Student: The target is a DUF488 domain-containing protein from the Terrabacteria group. Its site spans helices and loops that mix basic side chains with nonpolar patches.

Target sequence: MSILDVQTKRVYEPPGPEDGKRILVDRLWPRGPAKEKAHLDAWMREAAPSPQLCTWFSHKPERFQEFRISYLKELAENPIKHEHVEQLYREATKGRVTLLYAAKHPTCNHAVVLEEAIRNLRP

Starting minibinder, 80 residues: MSEEERYFREYKRLRLEGIEAGKTEVLLQEFSAQDAYSYEMMDKAVDRLWEEFPELFERIIMEFDDDRELWRLYMQLPER

A model of the two together, with the target as the first chain:
Amino acid sequence: MSILDVQTKRVYEPPGPEDGKRILVDRLWPRGPAKEKAHLDAWMREAAPSPQLCTWFSHKPERFQEFRISYLKELAENPIKHEHVEQLYREATKGRVTLLYAAKHPTCNHAVVLEEAIRNLRP
Amino acid sequence: MSEEERYFREYKRLRLEGIEAGKTEVLLQEFSAQDAYSYEMMDKAVDRLWEEFPELFERIIMEFDDDRELWRLYMQLPER
Repeated sequence: MSILDVQTKRVYEPPGPEDGKRILVDRLWPRGPAKEKAHLDAWMREAAPSPQLCTWFSHKPERFQEFRISYLKELAENPIKHEHVEQLYREATKGRVTLLYAAKHPTCNHAVVLEEAIRNLRP
Repeated sequence: MSEEERYFREYKRLRLEGIEAGKTEVLLQEFSAQDAYSYEMMDKAVDRLWEEFPELFERIIMEFDDDRELWRLYMQLPER
């Protein structure tokens, strides 16, 4: 089993060398950080939840468990999203990957679910 | 004309007006958190906007207003 180094971090927290590869996983660019100051290695907008799931969830913590199940299903079944999970997995075996997100809730957000999908990837 | 086309043309109009007014940013749209249709049309229109104006990549900004449960979409305009 490969050693994976993946974590989540809010995009508004200062970048640092401990972040490794910094990958934004929001569908649209968040308000606040200028591109020049964000220090992103990639923007994987297509890995983000579908518009339908995103609007249904609306960042409501009471909906998080249903959101998690639905988003994990999207990540497994949508070919483009699944390819991104596989790419993130491969990068996480080479060094730290930090998944960046804008949502305010530190645990009830899509980046935490994406991290879960990466850790549990089974070919 | 399709709904997606109407969003795209409105965004282009707002871009032009903002540039002429010397603005650095314009509000393109806001819509309810529960409005999945508007989100989908906006998402498609943004793709078209990026095709015509590649320099706007990373300049289309999304914000969620938790208190009002609204999505807001902005465009950052080029500096003079």

How do they meet?

Tutor: All structures and outcomes here are computed predictions, untested by experiment. The binder's second strand pairs, through the backbone of Met62, with target Trp29 and Arg31, while its second helix covers target Leu28, Pro51 and Thr55. Acidic binder residues meet the surrounding arginines and lysines. Each variant is built on the best design so far, the incumbent, and compared with it.

Student: What does Glu25Asp/Ala33Asn do to the binder?

Tutor: The predicted effect is strongly negative. Glu25, on the first strand, forms a salt bridge with target Arg31, while loop residue Ala33 grazes target Thr55 and Ser58. The variant cannot be placed reliably. The shorter aspartate may fall short of Arg31, but either mutation could be responsible.

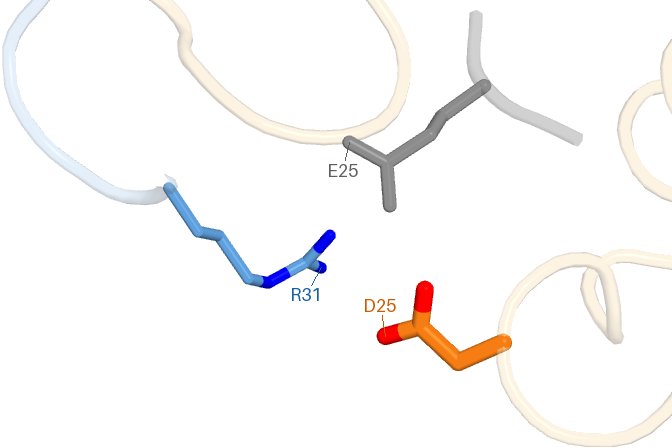
Glu25Asp overlaid on the incumbent's pose near target Arg31, with the old side chain gray, the new one orange and target residues blue. In every panel, a dashed line is a polar contact in that particular model; the text follows the consensus of the predictions, so the two can differ.

Student: What about Glu40Lys, in the second helix?

Tutor: It is inferior by the score. Both side chains only brush target Gln52, and binder Phe57 gains contact with target Arg45, so the contacts offer little explanation. A positive charge may be unwelcome near this basic site.

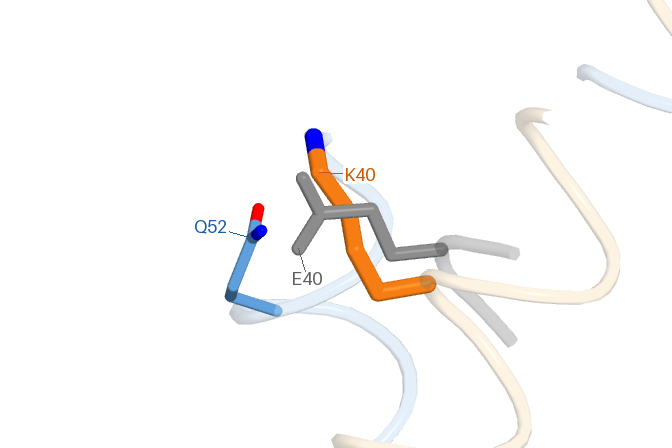
Glu40Lys beside target Gln52.

Student: And Glu58Ile/Ile60Val?

Tutor: The modelled interface deteriorates. Loop residue Glu58 lies against target Trp29, Lys35 and Trp43 and pairs with the lysine's charge; isoleucine keeps only the packing against Lys35. Binder Trp50 also loses target Trp43. Position 60, on the second strand, hardly reaches Trp29 either way, which casts suspicion on 58 without isolating it.

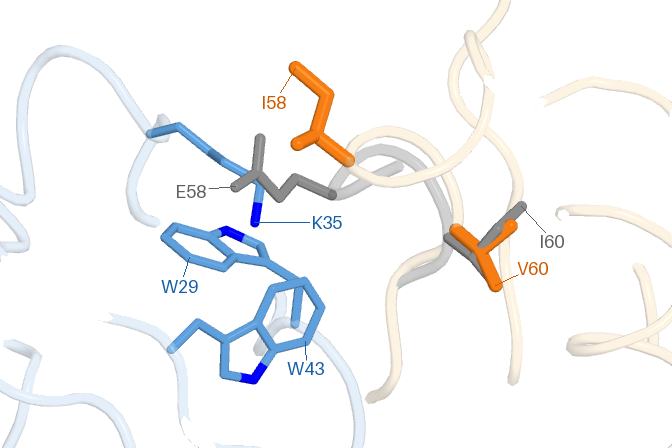
Glu58Ile/Ile60Val with target Trp29, Lys35 and Trp43.

Student: How does Met42Phe/Trp50Gln fare?

Tutor: It is expected to reduce affinity. Both original helix residues rest on target Leu28, and Trp50 also meets target Trp43 and Arg45. No dependable pose emerges for the variant. Glutamine gives up a broad aromatic face, and phenylalanine might crowd Leu28, but their effects cannot be separated.

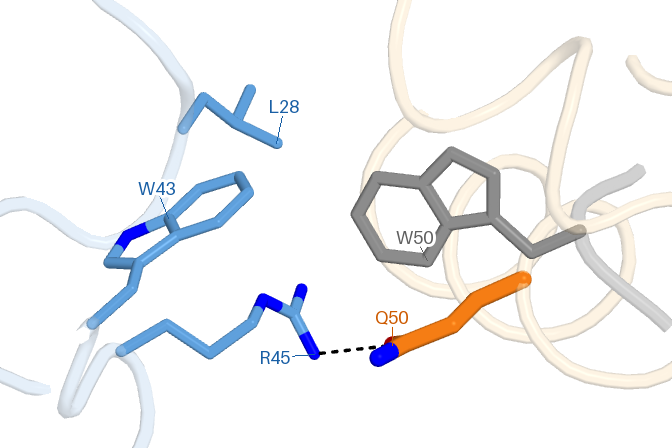
Trp50Gln with target Leu28, Trp43 and Arg45.

Student: What happens with Glu40Asn?

Tutor: The score is essentially unchanged, so Glu40 stays. Asparagine skims target Pro51 and Gln52, much as glutamate skims Gln52. The negative charge seems dispensable here, although reversing it carries a cost.

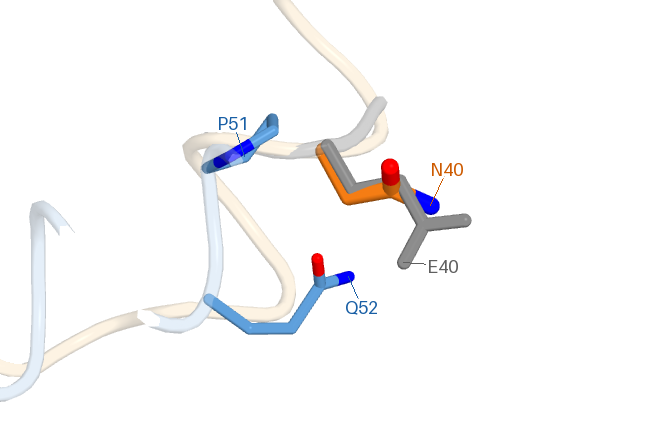
Glu40Asn near target Pro51 and Gln52.

Student: And Tyr74Glu, on the third strand?

Tutor: The predicted effect is negative. Tyrosine lies against target Arg31, and with glutamate the binder's placement becomes uncertain. An acid might look like a natural partner for arginine, but an aromatic ring offers a surface for its flat, charged group, which may matter more here.

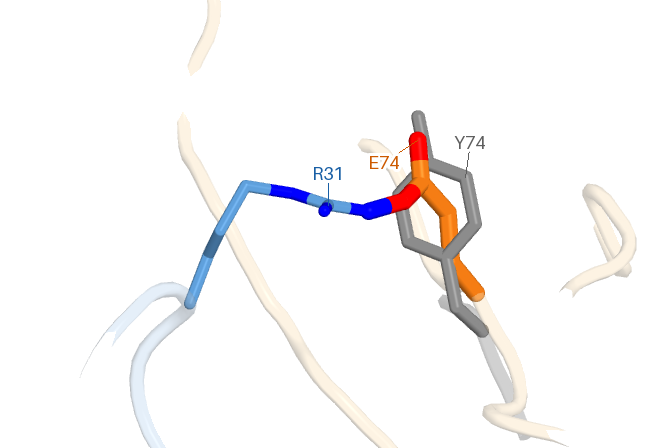
Tyr74Glu beside target Arg31.

Student: What about the uncharged Tyr74Gln?

Tutor: It is far inferior by the score. Again the ring against target Arg31 is gone, and no trustworthy pose remains. Since both acid and amide fare poorly, the missing ring is the likelier cause.

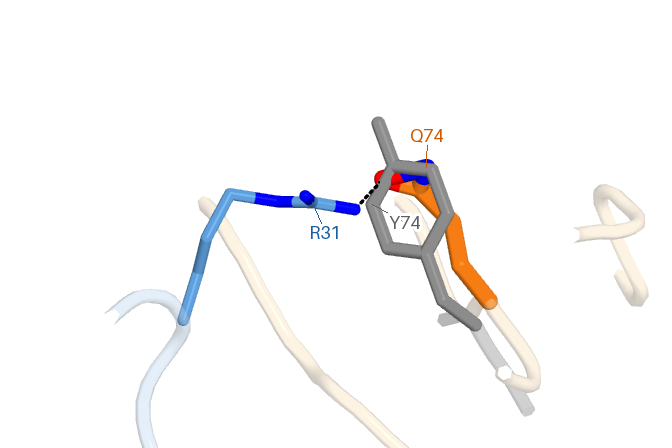
Tyr74Gln beside target Arg31.

Student: What does Asp66Tyr do?

Tutor: The modelled interface improves greatly, and this variant becomes the incumbent. The loop aspartate forms a salt bridge with target Lys104. Tyrosine instead packs against target His59 and Lys104 and hydrogen-bonds to the lysine's backbone. Binder Glu69 also gains a salt bridge with target Lys60. Packing combined with a directional bond plausibly outweighs a charge pair that must compete with water.

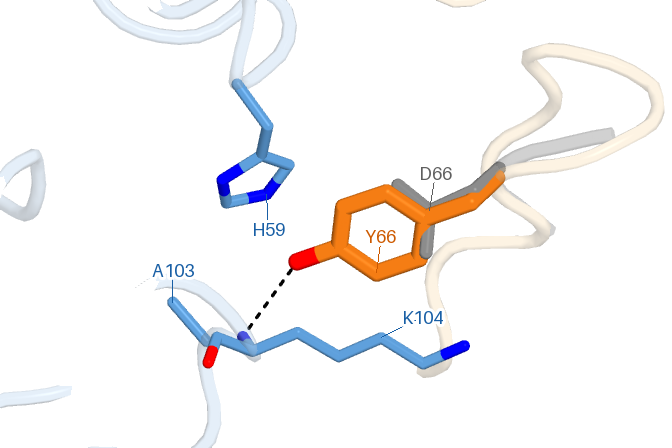
Asp66Tyr with target His59, Ala103 and Lys104.

Student: With Tyr66 in place, how about Glu58Met?

Tutor: The predicted effect is neutral, and the incumbent stands. Methionine loses the salt bridge but preserves packing with target Trp29, Lys35 and Trp43. That suggests the charge pair is optional, and that the earlier, branched isoleucine may have been a poor fit in shape.

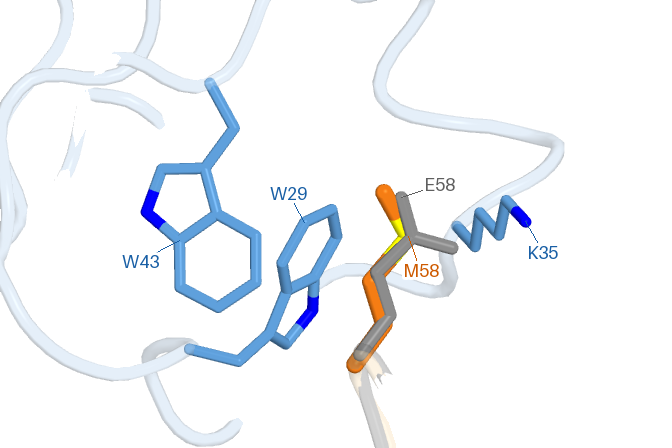
Glu58Met among target Trp29, Lys35 and Trp43.

Student: And Asp43Leu/Tyr74Trp?

Tutor: This pair is expected to enhance affinity, and both mutations carry forward. In the second helix, leucine gives up aspartate's salt bridges with target Arg27 and Arg45, keeps packing against Arg27, and adds target Leu28 and Pro51. Tryptophan rests on target Arg31 as tyrosine does. Covering the nonpolar patch is a plausible benefit, though this variant cannot apportion the credit.

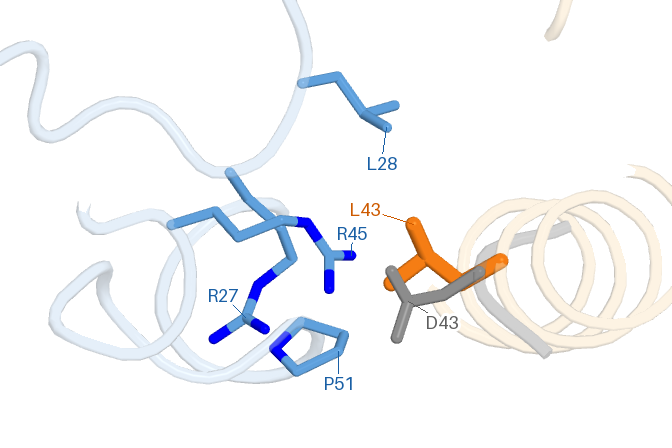
Asp43Leu with target Arg27, Leu28, Arg45 and Pro51.

Student: What comes of Asp47Thr/Met62Asp?

Tutor: The modelled interface deteriorates sharply, leaving no reliable pose. Helix residue Asp47 scarcely meets target Arg45, whereas Met62 covers target Leu28 and makes the backbone bonds to Trp29 and Arg31. Putting a charge against leucine could unsettle that pairing, although Asp47Thr may contribute.

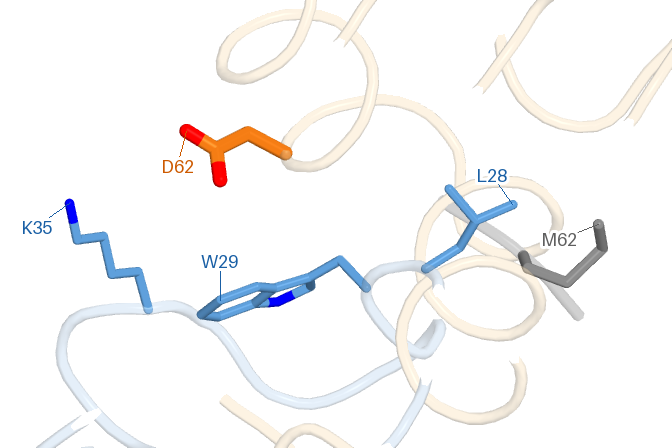
Met62Asp overlaid on the incumbent's pose, with target Leu28, Trp29 and Lys35.

Student: How does Phe64Val/Glu69Asp compare?

Tutor: By the score, it is inferior. On the second strand, Phe64 leans on target His59, which valine hardly reaches. On the third, shortening Glu69 loses the salt bridge to target Lys60. Both mutations sacrifice reach, and new contacts elsewhere, including binder Gln34 with target Ser58, apparently do not compensate.

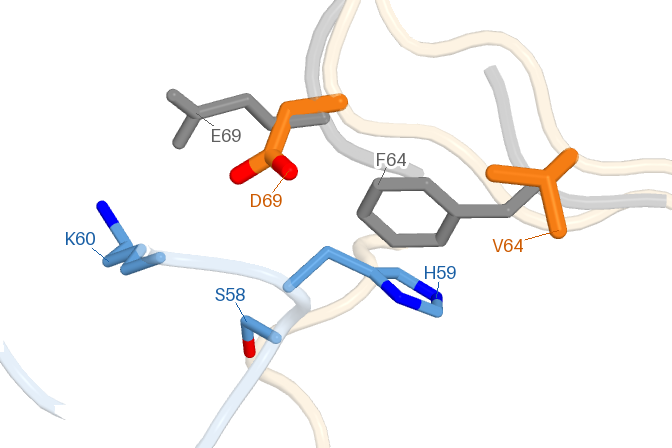
Phe64Val/Glu69Asp with target Ser58, His59 and Lys60.

Student: And Phe64Tyr/Trp74Tyr?

Tutor: The predicted effect is negative. Tyr64 keeps target His59 and adds a hydrogen bond to the backbone of target Ser58, but binder Ala33 loses its own bond to that serine. Tyr74 still meets target Arg31. The added hydroxyl may merely trade one bond for another; the contacts do not settle which mutation costs more.

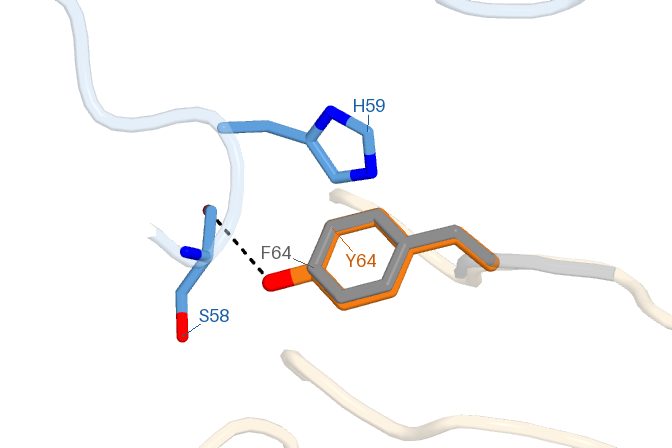
Phe64Tyr beside target Ser58 and His59.

Student: What about Glu58Asp/Trp71Arg?

Tutor: It is superior by the score and becomes the incumbent. Asp58 retains packing with target Trp29 and Lys35, loses Trp43 and the salt bridge, and gains a backbone hydrogen bond to Lys35. On the third strand, Trp71 rests against target Cys54; arginine instead bonds to that residue's backbone and lies along target Thr55. Binder Gln34 and Gln76 also gain hydrogen bonds to target Arg63 and Lys35, respectively. These polar contacts may explain the gain, which belongs to the pair.

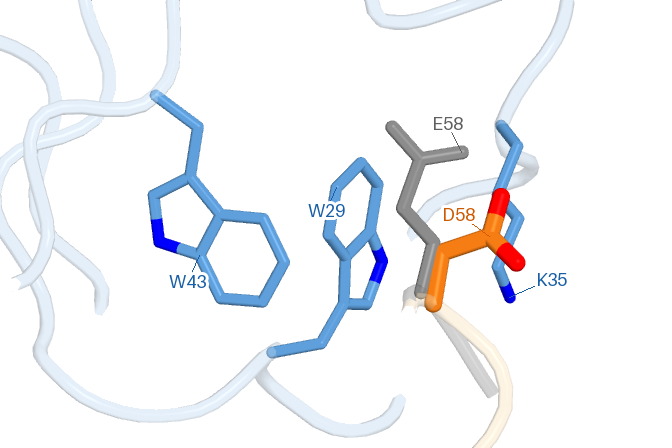
Glu58Asp with target Trp29, Lys35 and Trp43.

Student: What does Met62Leu/Tyr66Asp do?

Tutor: It is expected to reduce affinity greatly, and the binder has no clear placement. Restoring aspartate removes the ring that meets target His59 and Lys104, undoing an earlier large gain. Branched leucine might also fit target Leu28 less well than methionine, but its own effect is unknown.

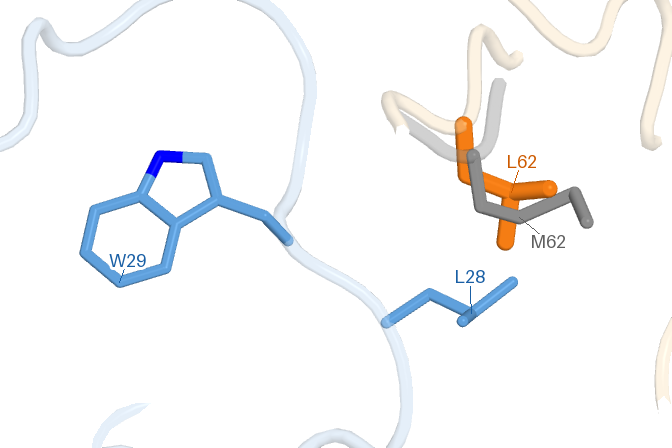
Met62Leu near target Leu28 and Trp29.

Student: And Phe57Trp/Phe64Asn?

Tutor: That variant is far inferior by the score, with an uncertain pose. In the incumbent, loop residue Phe57 sits against target Trp43 and Arg45, and Phe64 against target Ser58 and His59. Enlarging the first ring could cause crowding, while removing the second could cost packing; either might suffice.

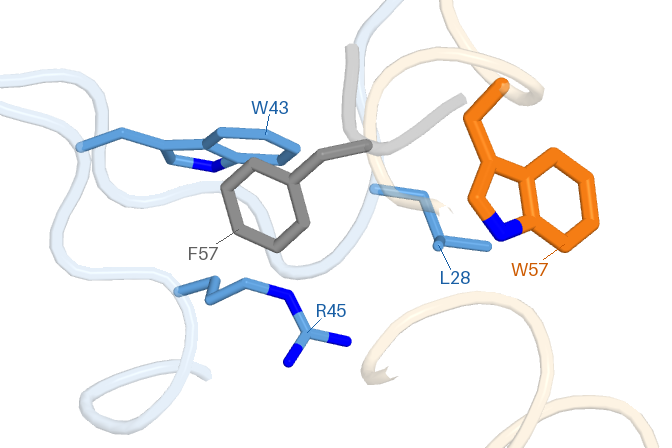
Phe57Trp overlaid on the incumbent's pose, with target Leu28, Trp43 and Arg45.

Student: How about Glu40Arg/Phe64Trp?

Tutor: The modelled interface deteriorates markedly. Glu40 hydrogen-bonds to target Gln52 in this incumbent, while arginine only grazes it. Trp64 keeps target Ser58 and His59, yet binder Gln34 and Arg71 lose their hydrogen bonds, and Asp58 its packing against target Lys35. The bulkier ring may shift the binder, and the positive charge at 40 recalls the unfavorable lysine.

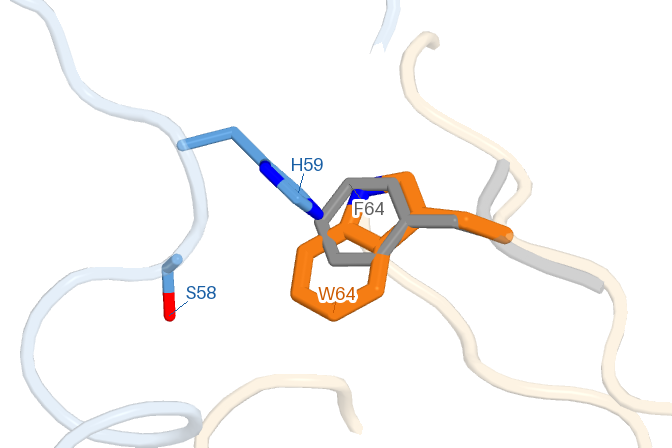
Phe64Trp beside target Ser58 and His59.

Student: What happens with Gln34Asp?

Tutor: Predicted affinity is about level, so Gln34 stays. This loop residue loses its hydrogen bond to target Arg63, and aspartate merely brushes target Thr55 and Ser58. That bond seems to contribute little by itself.

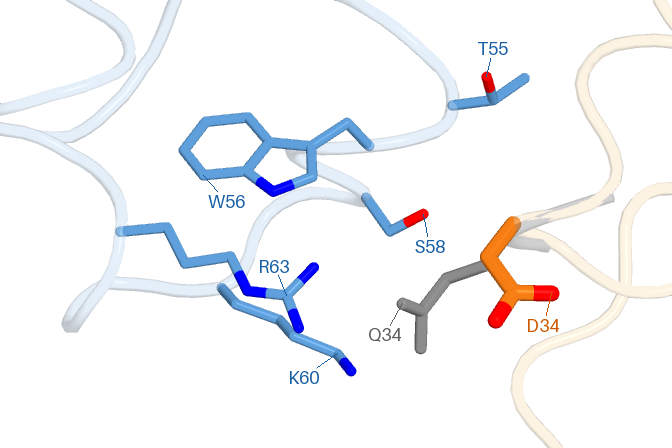
Gln34Asp with target Thr55, Ser58 and Arg63.

Student: And Trp74Tyr alone?

Tutor: It is comparable by the score, and Trp74 is retained. Either ring covers target Arg31, and the loss of hydrogen bonds from binder Asp58 and Gln76 to target Lys35 has little apparent cost. This points to Asp43Leu behind the earlier paired gain and Phe64Tyr behind the paired loss, although the surrounding sequence differs.

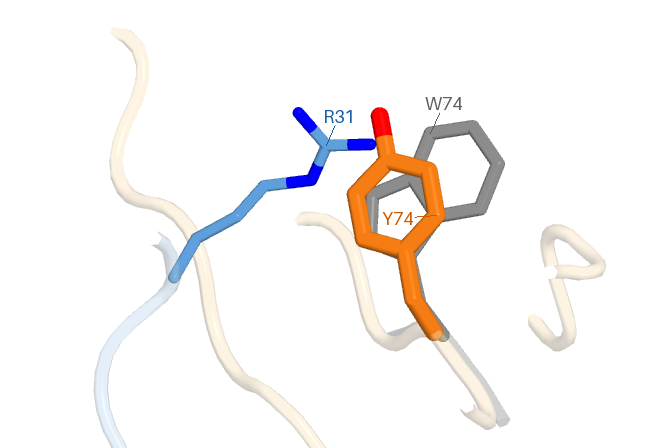
Trp74Tyr beside target Arg31.

Student: Which design is best overall?

Tutor: The one carrying Asp43Leu/Glu58Asp/Asp66Tyr/Trp71Arg/Tyr74Trp. It is far superior to the start by the score, and its interface is predicted with confidence.

Final sequence: MSEEERYFREYKRLRLEGIEAGKTEVLLQEFSAQDAYSYEMMLKAVDRLWEEFPELFDRIIMEFDYDRELRRLWMQLPER

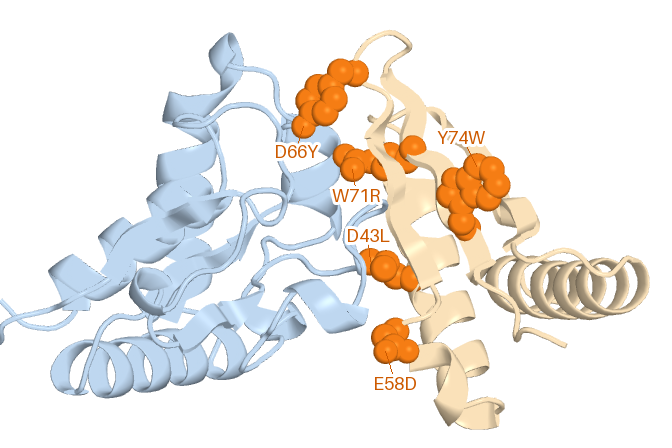
The whole final complex, with the target pale blue, the binder pale orange and side chains that differ from the start as orange spheres.

Student: What does this target want from a binder?

Tutor: The predictions favor packing against its basic residues and their nonpolar neighbors over simply matching charges. The clearest case is binder Tyr66, against target His59 and Lys104. They also favor an aromatic ring at binder position 74, tyrosine or tryptophan, over target Arg31, and probably leucine at 43 against target Arg27, Leu28 and Pro51.

Paired mutations give less certain support for keeping binder Met62 at the backbone pairing, Met42, Trp50 and Phe57 around target Leu28, Trp43 and Arg45, and phenylalanine at 64 against target His59. The same caution applies to glutamates at binder 25 and 69, long enough to reach target Arg31 and Lys60, and to the combination of Asp58 with Arg71.

Binder positions 34, 40 and 58 tolerate some change. The predictions argue against a positive charge at 40, a nonaromatic polar residue at 74, aspartate at 66 and, more tentatively, a charge at 62 or a change of size at 64.